User: The target is a DUF2007 domain-containing protein from Flavobacteriaceae.

Target sequence: MSEIREETVRIYTGPILMAEALVGRLEEIGIVPIVRDDQQNAIMFGSGSNYSDQIRVFVREDELVRAQPIADAFIAEIEE

Starting nanobody sequence: ELQLVESGGGLVQAGGSLTVSCAASGRTSGIILMAWSRQAPGKERELVAGILRKGTTVYADTVKGRFTISRDNAKNTLYLQMNSLKPEDTAMYYCAAVQRGPRGPGDYNDYWGQGTQVTVSG

Structure prediction before any mutation:
């Protein structure tokens, strides 16, 4: 009996709108990222949207080769 | 400061079409992403479509092929053309933008409009 532990890598951290756009791009190629947000902390402190800029996007390790170029192109587009 | 104002919402029958618009005004330089999100009563807000600074677009799977996001940079106006509307598309539609802040890379501010209601009957 063996268990294969799923391993994930964070490829992006940032505002919720940016994270959602990146997720959409990855889904176009069949990658369903794992999204973790800090929105619970913002709600607990009464602050609305500012903590949403800590959204973390993860992909599986075996998806990284396909996902990294998309994330890199995404960031390059917003930095130019 | 950047301000976003949506317009064009209304009542439309299933199978119909509607265009919503979002006018950006104030300090409009440095916008790196504009997007439409929607929220139906009792549901979580979801991204509908986005357009990046250089024109790359993204769509939710639920609207792909039916909705088209576009931007007129000369007018600082974002559009969402919605075709083949379904009752499930009924929601408040919000315009949103991410703008680069004054401290350089990694310093971003989010802006949201007040929303425009789209209701699809039938």

Model: Every structure and outcome here is a computed prediction, with no experimental confirmation.

User: The first trial is R100H, in the binder's CDR3. What happens?

Model: R100H is predicted to leave binding about the same, so the parent sequence stays as it is. Arginine and histidine both hydrogen-bond to the backbone of target Ile78, which suggests that either donor serves here.

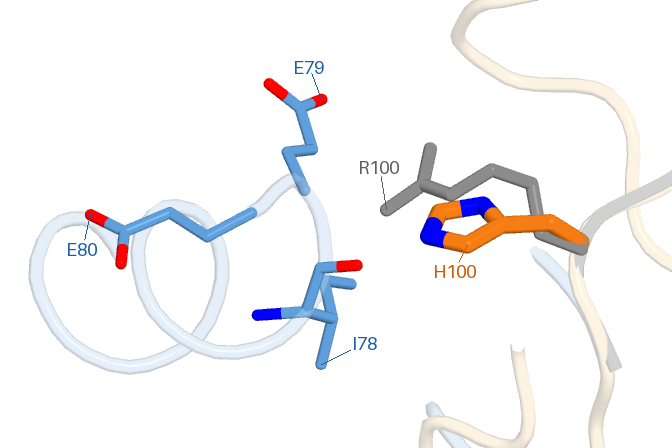
R100H is shown with the old side chain in gray, the new one in orange, and target Ile78, Glu79 and Glu80 in blue. Throughout, dashed lines are the polar contacts of just the one model drawn; the description keeps to bonds found in a majority of the models.

User: What about A97V, also in CDR3?

Model: A97V is predicted to be harmless, but brings no gain and is not kept. Alanine only grazes target Leu17, and the larger valine does no more.

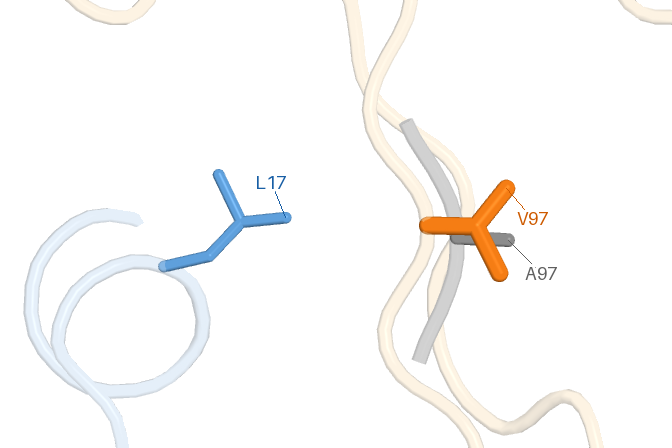
A97V is shown beside target Leu17.

User: How does R53K in CDR2 fare?

Model: R53K makes no appreciable difference to predicted binding and is set aside. Arginine hydrogen-bonds to the backbone of target Glu77 and rests against Glu80, whereas lysine merely brushes both. Binder Trp112 gains contact with target Phe45, which may compensate.

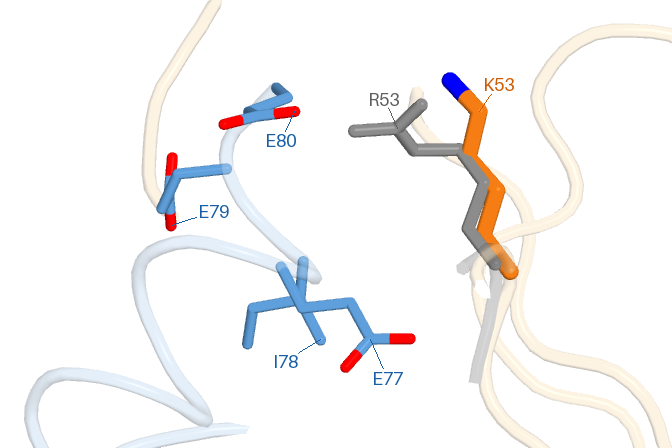
R53K is shown with target Glu77, Ile78, Glu79 and Glu80.

User: And I32V in CDR1?

Model: I32V is predicted to improve binding and enters the parent sequence. Valine is one carbon smaller but keeps isoleucine's hydrophobic contacts with target Met18 and Ile78. Elsewhere, binder Leu52 reaches target Ile78 and binder Tyr108 reaches target Met18, while binder Arg53 loses its packing against target Glu80. The smaller side chain may let its neighbors settle closer.

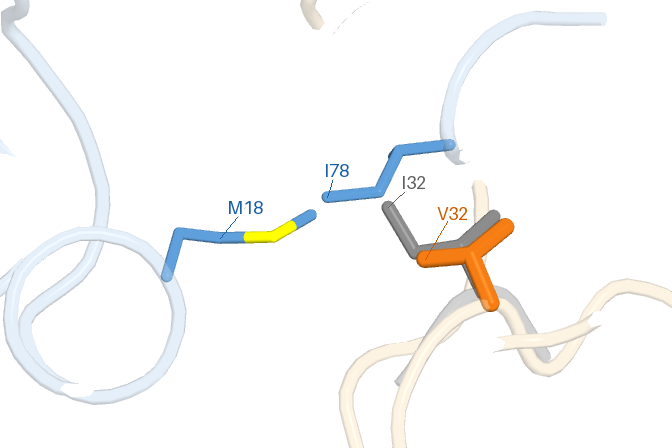
I32V is shown with target Met18 and Ile78.

User: What does G106A do in CDR3?

Model: G106A is predicted to be neutral and is not carried forward. Glycine has no consistent target contact, and alanine only skims target Glu79. A backbone hydrogen bond from binder Gly55 to target Glu77 appears, without evident benefit.

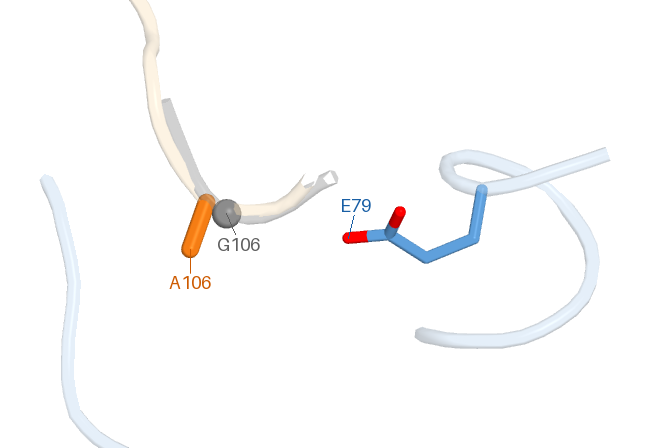
G106A is shown near target Glu79.

User: What about V58F in CDR2?

Model: V58F is predicted to weaken binding, so valine stays. Valine fits against target Ala21, Gly24 and Arg25, but phenylalanine keeps only Ala21. Binder Leu33 also loses target Ala21, and binder Lys54 loses its backbone hydrogen bond to target Glu77. The ring may hold the binder away from this helix, outweighing relief of the like-charge pairing between binder Asp61 and target Glu27.

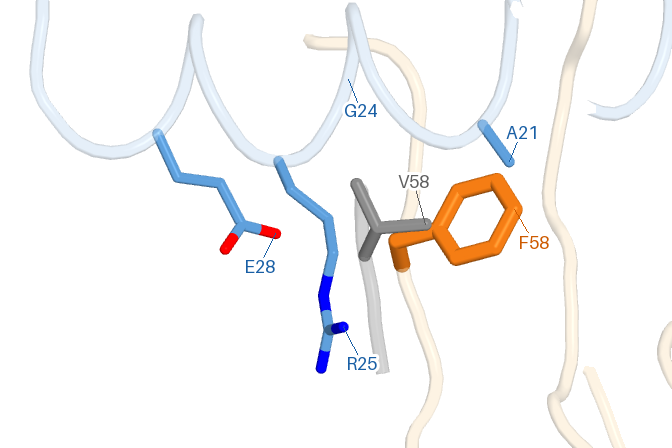
V58F is shown with target Ala21, Gly24, Arg25 and Glu28.

User: And L52K, in the same loop?

Model: L52K gives a large predicted loss and is discarded. Leucine lies against target Phe74, Glu77 and Ile78. The lysine variant cannot be placed reliably on the target, so its contacts are unknown, but burying a charge in this mostly hydrophobic patch is probably costly.

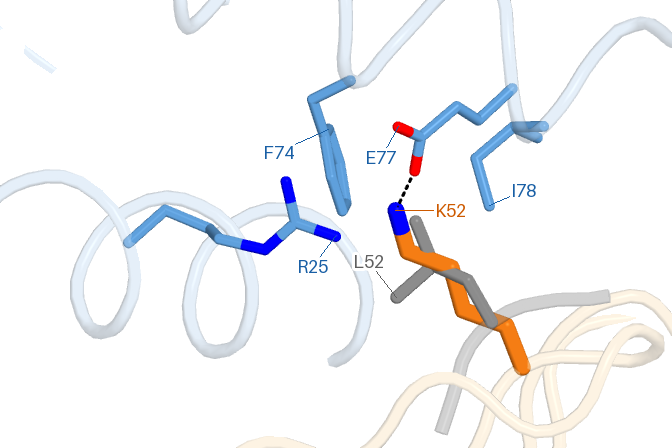
L52K is shown with target Arg25, Phe74, Glu77 and Ile78.

User: How does V58E turn out?

Model: V58E is predicted to impair binding and is dropped. Glutamate forms a salt bridge with target Arg25 but gives up valine's contacts with Ala21 and Gly24. Other losses include binder Leu52's contact with target Phe74, while binder Gly106 and Tyr108 gain hydrogen bonds to target Glu79. The new polar contacts apparently cannot replace a close nonpolar fit.

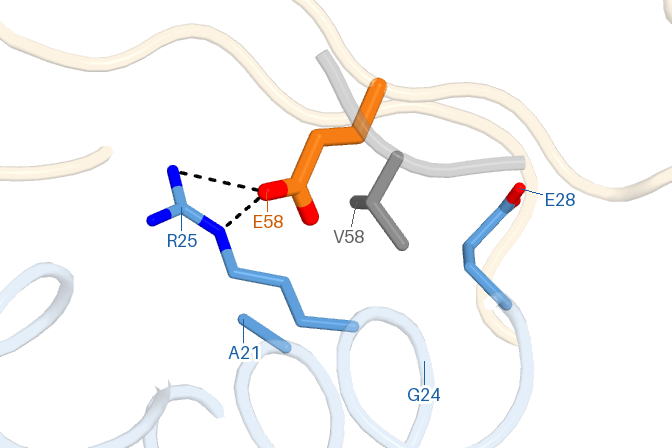
V58E is shown with target Ala21, Gly24, Arg25 and Glu28.

User: What happens with T56S in CDR2?

Model: T56S is predicted to strengthen binding and joins I32V in the parent sequence. Threonine leans on target Arg25 and hydrogen-bonds to Glu77, whereas serine hydrogen-bonds to both. Removing the methyl group may free the hydroxyl to bridge them. The gain comes even though binder Leu33 loses contact with target Ala21, and binder Lys54 with target Glu77.

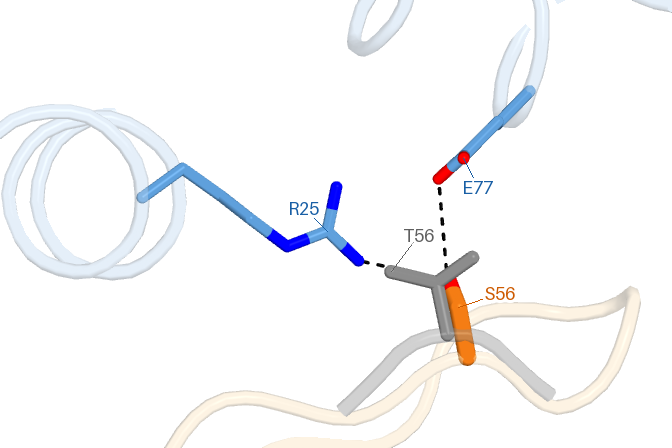
T56S is shown with target Arg25 and Glu77.

User: And L33I in CDR1?

Model: The L33I variant is predicted to bind more weakly, so leucine remains. Leucine contacts target Leu17 and Met18, while isoleucine contacts Met18 and Ile78. The two are the same size, so branching nearer the backbone probably steers the side chain away from target Leu17.

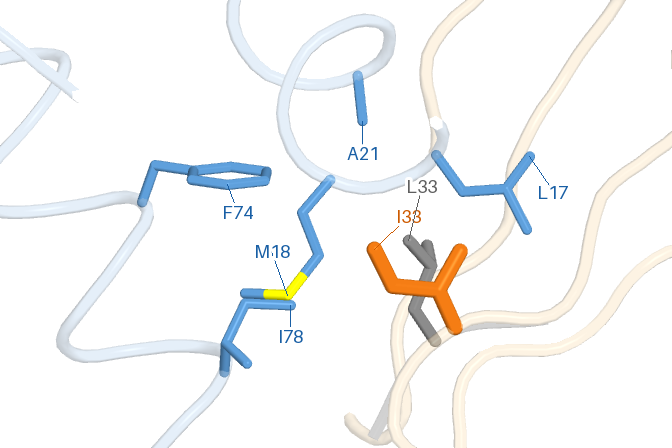
L33I is shown with target Leu17, Met18, Ala21, Phe74 and Ile78.

User: What does the V58M mutation do?

Model: V58M is predicted to be very harmful and is rejected. In the current parent sequence, valine touches target Ala21 and Gly24, but methionine retains only Ala21. Phenylalanine and glutamate also lose target Gly24, suggesting that this shallow helix surface suits a short side chain. The contacts do not explain why methionine costs so much.

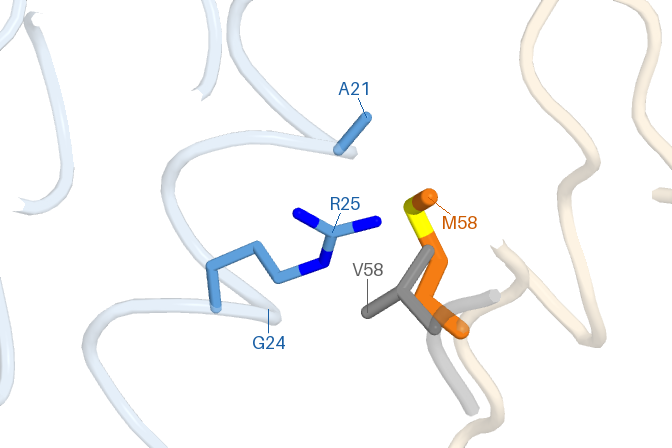
V58M is shown with target Ala21, Gly24 and Arg25.

User: How about A97P?

Model: A97P is predicted to impair binding severely and is not kept. Alanine has only a glancing contact with target Leu17, and the variant has no dependable bound arrangement. Since valine is tolerated here, the likely cause is proline's constrained backbone and missing amide hydrogen, which could distort the base of CDR3.

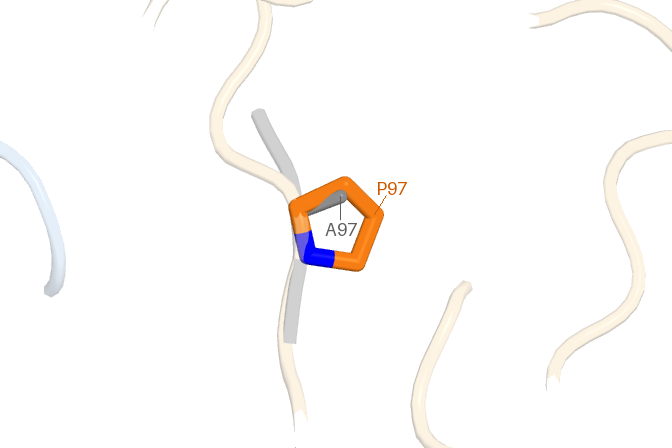
The A97P variant is laid onto the parent sequence's pose, with no target residue near enough to draw.

User: What is the result of L52W?

Model: L52W brings a large predicted loss, leaving the parent sequence unchanged. Tryptophan keeps leucine's contacts with target Phe74 and Glu77 and adds Ala21 and Arg25, but loses Ile78. Despite its wider reach, the rigid ring probably fits poorly where leucine sits.

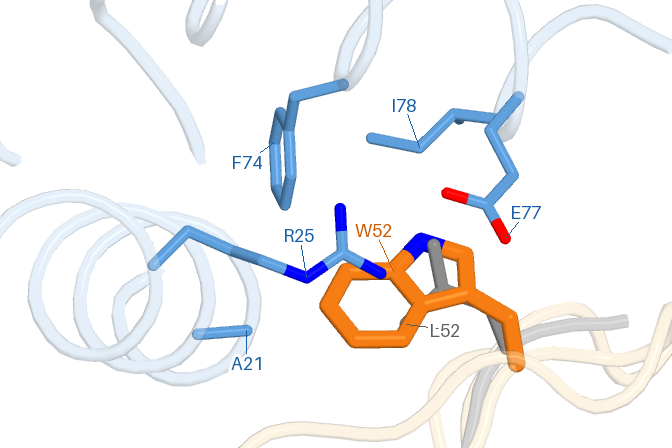
L52W is shown with target Ala21, Arg25, Phe74, Glu77 and Ile78.

User: And D110M in CDR3?

Model: The D110M variant is predicted to bind more tightly and becomes the parent sequence. Aspartate contacts only target Leu17, while methionine stretches across Pro15, Ile16 and Leu17. A flexible nonpolar chain plausibly covers this hydrophobic patch without the cost of stripping water from a charge.

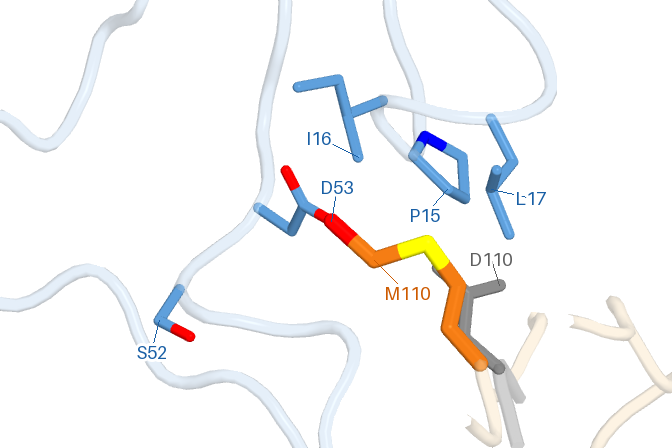
D110M is shown with target Pro15, Ile16, Leu17, Ser52 and Asp53.

User: What about the neighboring mutation, N109S?

Model: N109S leaves predicted binding essentially unchanged and is not adopted. Asparagine only brushes target Gly48 and Asn50, and serine makes no lasting contact, so the position seems peripheral. Binder Lys54 also loses contact with target Glu80, at no clear cost.

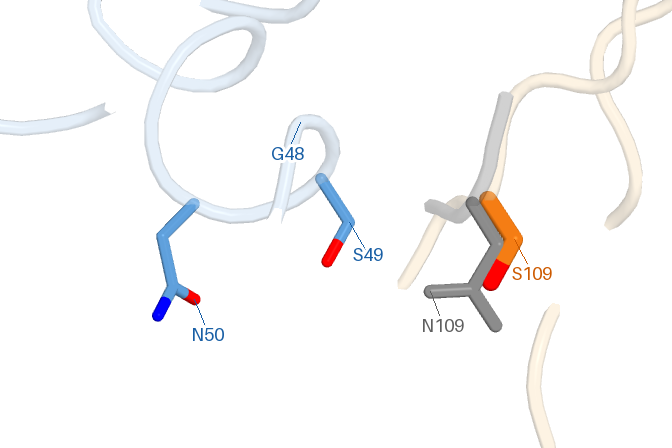
N109S is shown with target Gly48, Ser49 and Asn50.

User: How does L52Y fare?

Model: L52Y is predicted to weaken binding greatly, so leucine stays against target Phe74, Glu77 and Ile78. The variant's placement is too uncertain to assign contacts. Together with lysine and tryptophan, tyrosine suggests that this site needs both leucine's shape and its nonpolar character.

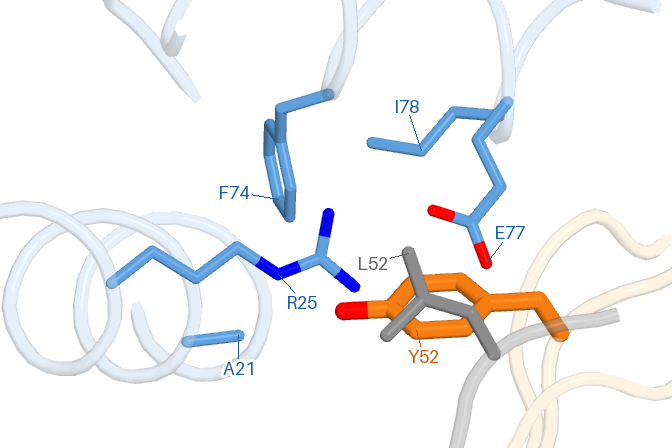
L52Y is shown with target Ala21, Arg25, Phe74, Glu77 and Ile78.

User: And Y108R in CDR3?

Model: Y108R is predicted to be harmful and is left out. Tyrosine lies against target Pro15, Met18 and Ile78 and makes a backbone hydrogen bond to Asn50, while arginine keeps only Pro15. Binder Arg53 and Lys54 gain hydrogen bonds to the target backbone at Glu79 and Ala76, respectively, but these seem not to offset the lost aromatic packing.

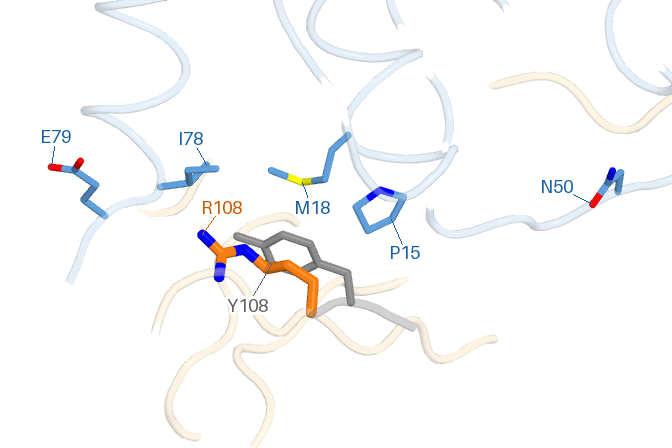
Y108R is shown with target Pro15, Met18, Asn50, Ile78 and Glu79.

User: Which design is best overall?

Model: The best carries I32V, T56S and D110M. It is predicted to bind far more tightly than the start, with moderate confidence in the modelled interface.

Final sequence: ELQLVESGGGLVQAGGSLTVSCAASGRTSGIVLMAWSRQAPGKERELVAGILRKGSTVYADTVKGRFTISRDNAKNTLYLQMNSLKPEDTAMYYCAAVQRGPRGPGDYNMYWGQGTQVTVSG

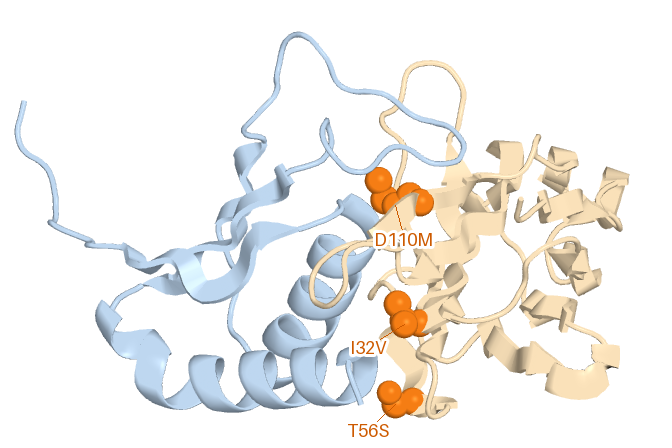
The final complex is shown with the target in pale blue, the binder in pale orange, and side chains that differ from the start as orange spheres.

User: What does this target want from a binder?

Model: The predictions favor closely fitted nonpolar side chains over target Pro15 to Met18, Ala21, Gly24, Phe74 and Ile78. On the binder, that means compact valines at 32 and 58, leucines at 33 and 52, tyrosine at 108, and methionine rather than aspartate at 110.

Among polar contacts, they favor a small hydroxyl side chain at binder position 56, bridging target Arg25 and Glu77. Binder Arg45 and Lys64 form modelled salt bridges with target Glu20 and Glu28, respectively, though no trial tests them. Binder positions 53, 100, 106 and 109 tolerate the mutations tried.

In the binder, the predictions argue against lysine or large aromatics at 52, longer side chains at 58, isoleucine at 33, proline at 97 and arginine at 108.